Antibody Fv design against a (2Fe-2S)-binding protein

The target is a (2Fe-2S)-binding protein from Actinomycetota, or possibly one domain of it. Its site spans strands carrying a tyrosine and acidic side chains, together with neighbouring loops.

Target sequence: MAASKVATLGELTDAVPHRVEVDGVPVCLVRFGDEVKAIHDTCSHQEWSLTDGGTVYGNEVECSLHGSAFDLDDGRPSSLPATRPIPTFAVEIDGDAVLLDVHAPTNDAPFPDH

Starting Fv: VH: EVQLQQSGPDLVKPGASVKISCKTSGYDFTDFNIHWVKQSHGKSLEWIGGIRTLRGGASYNQKFKDKATMTVDKSSSTGYMELRSLTSEDSAVYYCTRYGDGGDEAQYFAYWGQGTLVTVSS VL: DIQMTQTTSSLSASLGDRVTITCSASQGNVNTLNWYQQKPDGTVKLLIYYASNLASGVPSRFSGSGSGTDYSLTISNLEPEDIATYYCQQHLGSKFTFGGGTKLEIK

The two are predicted to dock like this:
């Protein structure tokens, strides 16, 4: 499985969640300067989209529905009510291209049902 | 009872810095973010930023990211906001505020401090 | 960015009146609109969350309605303690945006 281009750096505003869909998988991208981090876009609490109103605090993204937050490096929840991690993905930057492979998550968190 | 108690008013000179405190009680400090809001005289409320109290990660309105620095002290259950390089445009009332307890009441500012007046004068 | 417009900056009404304050958002389909009351002494409290839900401890004479881009706050029977400025506010992502406020005065 190979990484594919999912965005360009120019499309991403620093510290603002940005949604892309790759092979049917919704992904939340967050840019920090020349670095981009990627997690699954679905909060493990009630399956709300993290990019739908979510807020980045340091290295975490907070869900707008009930305030569950997830670490952008390991996908683990850092605040209730979520208790389960979400999938994370490695990101490569080639020029201005943002590359990732949704079939090669970097943790063992289960993908959301459906 | 959730309470947010802010430090008293400050009169400061241009170019100086001020640090406003927001001491919390009635809940577990690290369970909720602290947010800061500015209100210049006769004007609307502006969101400055928010800080996650457990890890200290912050989110700033870009307008204020070069002006304000938010920190927390978990041992005293207190949030801080420092404003630097003060000018007359920084004269305002500053509020700390917290989200609601959860459920349908999350993601809105349910609890407010009393406000801290900062006056910048030569 | 979302712009929140309260076109009426000041409103005068008599005790017992039904008062309606409006708020328009530049972008719709976000039902995270909240209403706040600021008393003359600077005290701020939440009145309505998510367009129409009454916050804890708020009298039932307050109600909110609307969806999409257009929202309103109604006070069904104006009382003296309702002298205040009323702000709408919307949250989308890292964008917490308040309206300009509507100052309510008693005739």
């Amino acid at each position: 499985m190979a990484a594919s281009k999912v965005a360009t750096l120019g499309e991403l505003t620093d510290a603002v969640p940005h949604r892309v869909e790759v092979d049917g998988v919704p992904v939340c991208l967050v840019r920090f300067g020349d670095e981009v981090k990627a997690i699954h876009d679905t909060c493990s609490h009630q399956e709300w989209s993290l990019t739908d109103g979510g807020t980045v605090y340091g290295n975490e993204v907070e869900c707008s529905l009930h305030g569950s937050a997830f670490d952008l490096d390991d996908g683990r929840p850092s605040s209730l009510p979520a208790t389960r991690p979400i999938p994370t993905f490695a990101v490569e930057i080639d020029g201005d291209a943002v590359l990732l492979d949704v079939h090669a998550p970097t943790n063992d968190a289960p993908f959301p049902d459906h | 009872e959730v309470q947010l108690q802010q430090s008293g008013p400050d009169l400061v000179k241009p170019g100086a810095s001020v640090k406003i405190s927001c001491k919390t009680s009635g809940y577990d400090f690290t369970d909720f973010n602290i947010h800061w809001v500015k209100q210049s005289h006769g004007k609307s409320l502006e969101w400055i930023g928010g800080i996650r109290t457990l890890r200290g990660g912050a989110s700033y309105n870009q307008k204020f990211k070069d002006k304000a620095t938010m920190t927390v002290d978990k041992s005293s259950s207190t949030g801080y906001m420092e404003l630097r390089s003060l000018t007359s445009e920084d004269s305002a009332v500053y509020y700390c505020t917290r989200y609601g307890d959860g459920g349908d009441e999350a993601q809105y500012f349910a609890y407010w401090g009393q406000g801290t007046l900062v006056t910048v004068s030569s | 960015d979302i712009q929140m417009t309260q076109t009426t900056s000041s409103l005068s009404a008599s005790l017992g009146d039904r008062v309606t304050i409006t708020c328009s958002a530049s972008q719709g389909n976000v039902n995270t609109l909240n209403w706040y009351q600021q008393k003359p002494d600077g005290t701020v409290k939440l009145l309505i969350y998510y367009a129409s839900n009454l916050a804890s401890g708020v009298p039932s004479r307050f109600s909110g309605s609307g969806s999409g881009t257009d929202y309103s706050l109604t006070i069904s029977n104006l009382e003296p303690e309702d002298i205040a400025t009323y702000y709408c506010q919307q949250h989308l992502g890292s964008k917490f945006t308040f309206g300009g406020g509507t100052k309510l005065e008693i005739k």

All structures and binding effects described here come from computation, not experiment. Residues are numbered sequentially along each chain, not by an antibody convention.

At the start, heavy-chain R52 lies against target Y57 and forms salt bridges with target E60 and E62, while heavy-chain N33 hydrogen-bonds to Y57 and E62. This Fv is the first working design, and each mutant is built from and compared with the working design of the moment.

Mutant 1 is light-chain T32Y+G93N. T32 has no stable target contact, while the backbone of G93, in CDR-L3, hydrogen-bonds to target G53 and T55. The pair is predicted to be helpful and enters the working design. Neither new residue holds a lasting contact, so the contacts do not explain the gain.

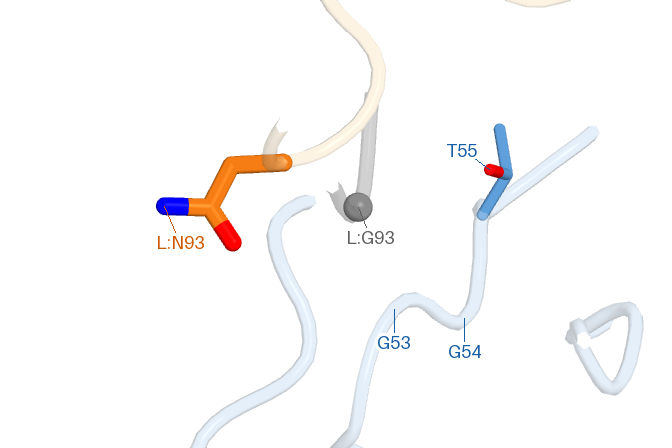
Light-chain G93N near target G53, G54 and T55, with the old side chain gray, the new one orange and target residues blue. Dashes in these pictures mark polar contacts in a single prediction; the text counts only contacts that most of the models share.

Mutant 2 makes heavy-chain R55P+S59D in CDR-H2. R55 rests against target E60 and S78 and pairs with D71; S59 touches target Y57 and hydrogen-bonds to the V56 backbone. The mutant is predicted to bind far more weakly and is dropped. It cannot be placed reliably on the target. Proline may distort the loop, and aspartate may be repelled by the acidic site.

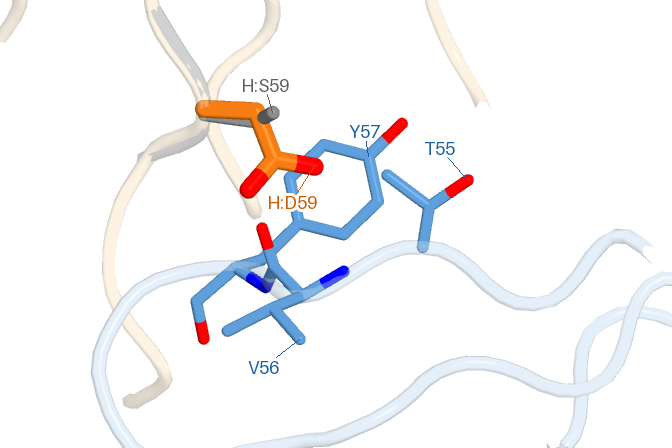
Heavy-chain S59D near target T55, V56 and Y57, with the mutant overlaid on the earlier pose.

Mutant 3 combines heavy-chain E105I + light-chain N31K. E105, in CDR-H3, touches target L65, and N31 has no regular partner. These substitutions are expected to enhance affinity, and both are kept. I105 nestles against target W48, S64 and L65, K31 forms a salt bridge with target D52, and light-chain H91 gains contact with target G53. A hydrophobic side chain plausibly suits the tryptophan and leucine better, and both changes make the binder less negative, so either could be responsible.

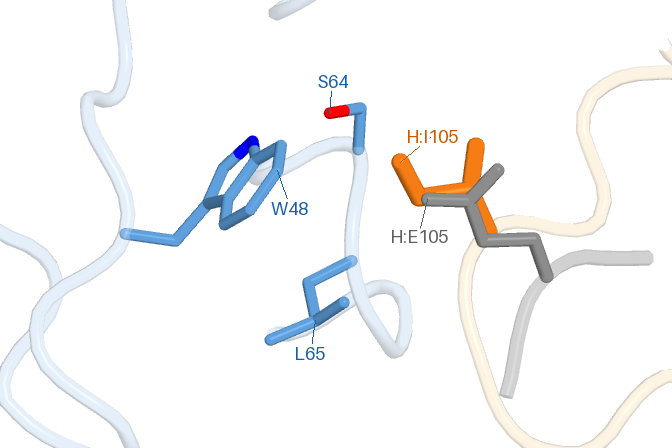
Heavy-chain E105I beside target W48, S64 and L65.

Mutant 4 carries heavy-chain G57A+G103S + light-chain H91D. G57 grazes target Y57 and G58, the G103 backbone hydrogen-bonds to target H66, and H91 touches target G53 and hydrogen-bonds to T55. The set is predicted to be very harmful, leaving the working design unchanged. No dependable bound structure emerges. Lost glycine flexibility or a new carboxylate near the target's D52 loop could be the cause.

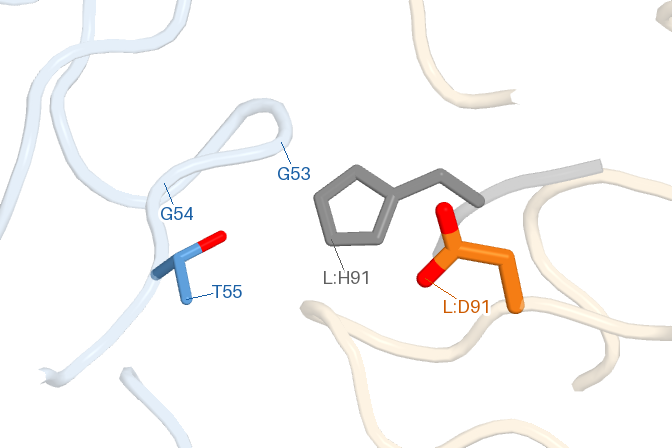
Light-chain H91D with target G53, G54 and T55.

Mutant 5 is heavy-chain R55H+A58F. R55 now leans on target S78, and A58 shares a backbone hydrogen bond with target G58. Much weaker binding is predicted, and neither substitution is retained. H55 still touches S78 and hydrogen-bonds to its backbone, while F58 preserves the bond to G58. The contacts leave the loss unexplained, though reduced positive charge or the bulk of phenylalanine may matter.

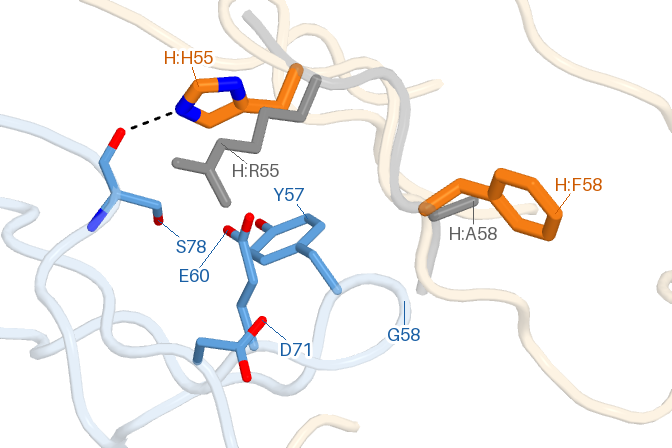
Heavy-chain R55H+A58F among target Y57, G58, E60, D71 and S78.

Mutant 6 introduces heavy-chain G50P+G103D+I105E. G50 brushes target Y57, the G103 backbone bonds to target H66, and I105 sits against target W48, S64 and L65. The combination is expected to reduce affinity sharply and is discarded. Its binding geometry is uncertain. Added acids probably suit this target poorly, especially in place of a hydrophobic contact, but proline could also deform the base of CDR-H2.

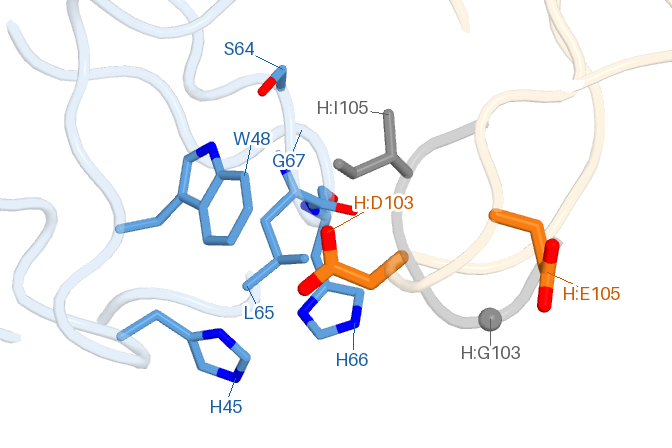
Heavy-chain G103D+I105E near target W48, S64, L65 and H66, with the mutant overlaid on the earlier pose.

Mutant 7 joins heavy-chain A58T + light-chain S94N+F96W. A58 bonds backbone to backbone with target G58, S94 touches target T55 and hydrogen-bonds to the G54 backbone, and F96 has no persistent contact. This mutant is predicted to bind more tightly and becomes the working design. T58 keeps the backbone bond. N94 hydrogen-bonds to the backbone of target A15 and V56 and contacts V16 and T55, and W96 also meets T55. Light-chain N93 now reaches target P17 and bonds to the backbone of T51 and G54, although heavy-chain S59 loses its V56 bond and light-chain H91 loosens from G53. A closer CDR-L3 fit is the likely benefit, but no single substitution can be credited.

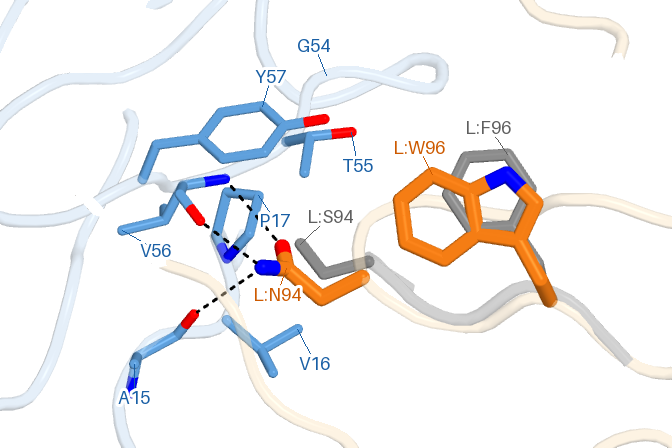
Light-chain S94N+F96W with target A15 to P17 and G54 to Y57.

Mutant 8 is heavy-chain I51V + light-chain N94G. I51 only skims target Y57, whereas N94 engages target A15, V16, T55 and V56. The pair is predicted to be harmful and is not kept. V51 remains marginal, G94 hardly reaches target G54 and T55, and light-chain N93 loses its P17 contact and its bonds to T51 and G54. Heavy-chain R55 and S59 regain bonds to target D71 and V56, apparently too little to compensate. This suggests that N94 also helps position its neighbour.

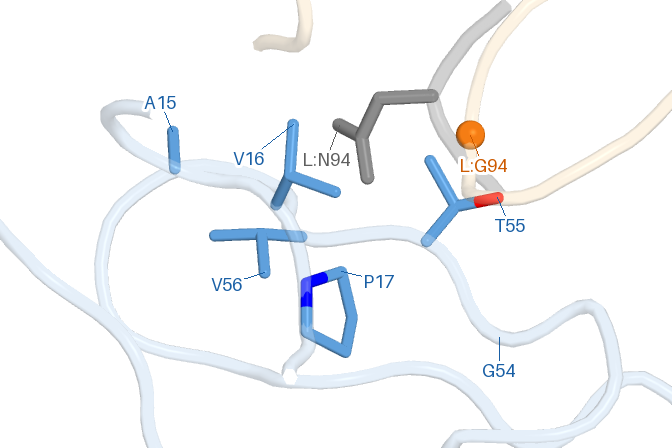
Light-chain N94G beside target A15 to P17 and G54 to V56.

Mutant 9 makes heavy-chain L54K+D101R+D104Y. L54 lies at the fringe of target S78 and S79, D101 has no settled contact, and D104 touches target L65. Affinity is expected to fall, so the working design stands. R101 forms a salt bridge with target E62, touches G67 and hydrogen-bonds to S79, while K54 and Y104 make only glancing contact. Heavy-chain N33 loses its bond to target Y57, heavy-chain I105 leaves W48, and light-chain N93 leaves P17. The new interactions may come at the expense of the existing fit.

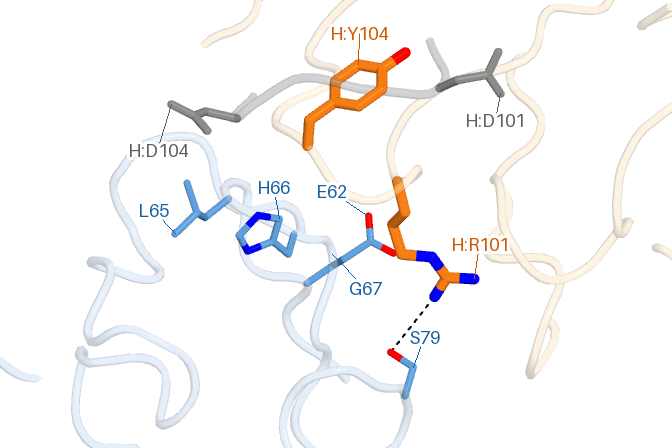
Heavy-chain D101R+D104Y near target E62, L65, H66, G67 and S79, with the old binder overlaid on the new pose.

Mutant 10 takes heavy-chain L54K+D104Y alone, again replacing residues that skirt target S78 and S79 and touch L65, respectively. It is predicted to bind more weakly and is set aside. K54 stays peripheral, Y104 makes a backbone hydrogen bond with L65, and heavy-chain S59 regains its bond to target V56. However, heavy-chain I105 loses target L65, and light-chain N93 loses target P17 and T51. The loss thus occurs even without D101R, perhaps through disturbed packing.

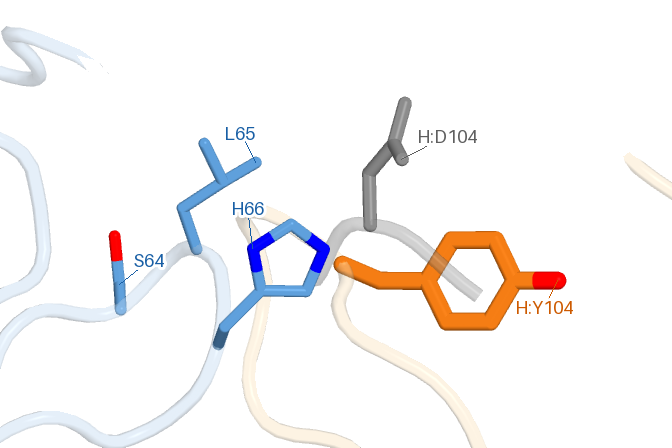
Heavy-chain D104Y beside target S64, L65 and H66.

Mutant 11 pairs heavy-chain G103P + light-chain N93K. G103 now just brushes target L65 and H66; N93 touches target P17 and hydrogen-bonds with T51, G54 and T55. The substitutions are expected to reduce affinity and are left out. The P103 backbone bonds to H66 and heavy-chain S59 bonds to target V56, but K93 merely grazes target V16. Losing the asparagine's hydrogen bonds is a plausible cause, though proline may contribute.

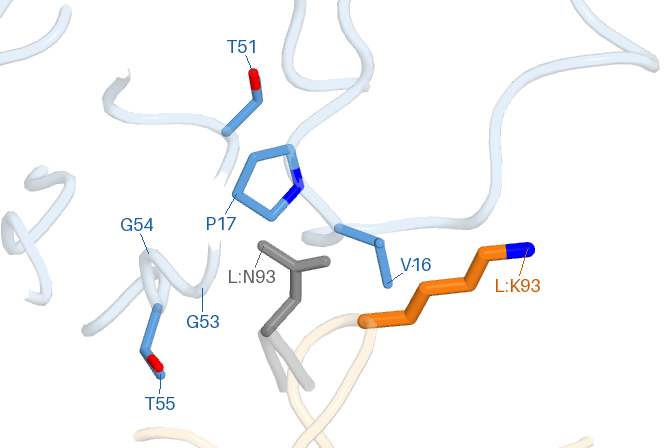
Light-chain N93K among target V16, P17, T51 and G53 to T55.

Mutant 12 carries heavy-chain R52K+S59K + light-chain W96L. R52 pairs with target E60 and E62, both R52 and S59 lie against target Y57, and W96 contacts target T55. The set is predicted to be strongly harmful and is rejected. No trustworthy complex is obtained. Lysine may be unable to replace arginine's broad, flat group among the acids and tyrosine, and leucine offers less surface than tryptophan. Extra positive charge alone appears insufficient.

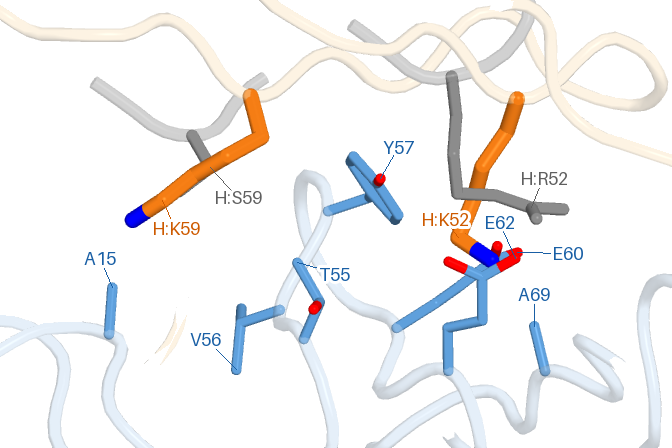
Heavy-chain R52K+S59K near target T55, V56, Y57, E60 and E62.

Mutant 13 is heavy-chain G50L + light-chain H91T. Both old residues make only faint contact, G50 with target Y57 and H91 with target G53 and T55. The mutant is predicted to bind far more weakly and goes no further. Its placement is unreliable. Leucine may fill space that Y57 needs, or H91 may support the shape of CDR-L3.

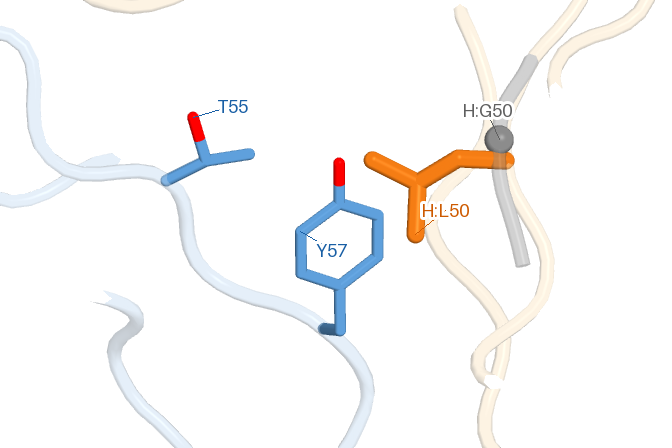
Heavy-chain G50L near target T55 and Y57, with the mutant overlaid on the earlier pose.

Mutant 14 makes heavy-chain N33A+G103P+D104Y. N33 hydrogen-bonds to target Y57 and E62, G103 skims target L65 and H66, and D104 touches L65. The combination is predicted to be harmless but offers no clear gain, so it is not adopted. A33 rests against Y57, P103 stays marginal, and Y104 contacts target W48 and L65, with a backbone bond to the latter. Heavy-chain R52 gains target G67 and A69, and heavy-chain R55 regains D71. Meanwhile, heavy-chain I105 and Q107 lose W48 and S64, respectively, and light-chain N93 loses P17. Gains and losses may roughly cancel.

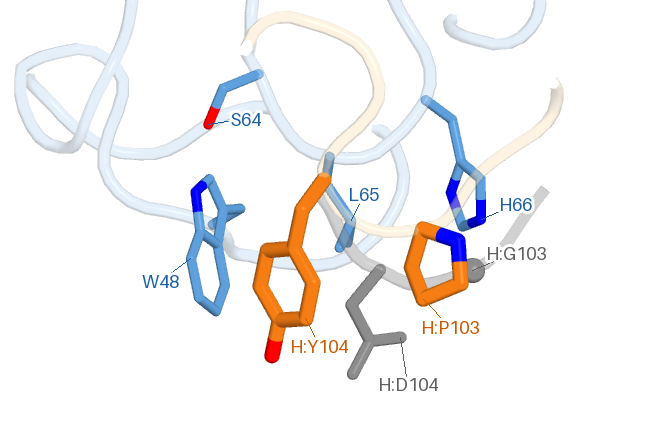
Heavy-chain G103P+D104Y near target W48, S64, L65 and H66, with the old binder overlaid on the new pose.

The best design overall is mutant 7, carrying heavy-chain A58T+E105I and light-chain N31K+T32Y+G93N+S94N+F96W. It is predicted to bind far more tightly than the starting Fv, with moderate confidence in the modelled interface.

Final Fv: VH: EVQLQQSGPDLVKPGASVKISCKTSGYDFTDFNIHWVKQSHGKSLEWIGGIRTLRGGTSYNQKFKDKATMTVDKSSSTGYMELRSLTSEDSAVYYCTRYGDGGDIAQYFAYWGQGTLVTVSS VL: DIQMTQTTSSLSASLGDRVTITCSASQGNVKYLNWYQQKPDGTVKLLIYYASNLASGVPSRFSGSGSGTDYSLTISNLEPEDIATYYCQQHLNNKWTFGGGTKLEIK

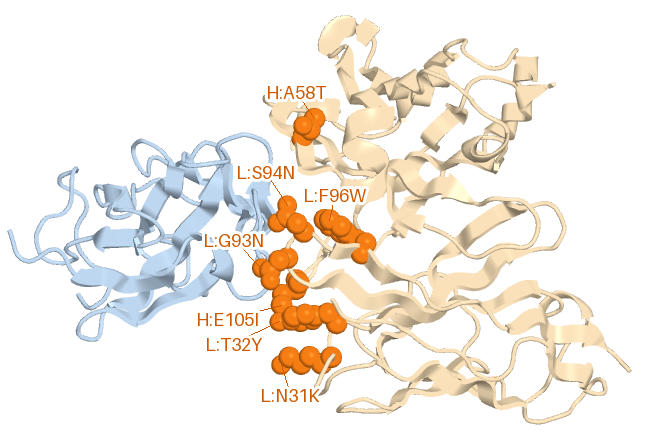
The whole final complex, with the target pale blue, the binder pale orange and side chains that differ from the start as orange spheres.

The predictions favor a binder that covers three patches. At target Y57, E60 and E62, they favor arginine at heavy-chain 52, with small residues at 50 and 59. Heavy-chain N33 and H35 supply hydrogen bonds here, although N33 is replaceable in at least one combination. At target W48 and L65, they favor a hydrophobic side chain such as isoleucine at heavy-chain 105. Along target A15 to P17 and T51 to V56, they favor asparagines at light-chain 93 and 94 to bond with the target backbone, and tryptophan at light-chain 96 against T55.

The predictions argue against adding acidic residues, replacing the CDR-L3 asparagines, or changing heavy-chain G50, R52 and R55 or light-chain H91. Each warning rests on substitutions made in combination, so the individual costs remain uncertain.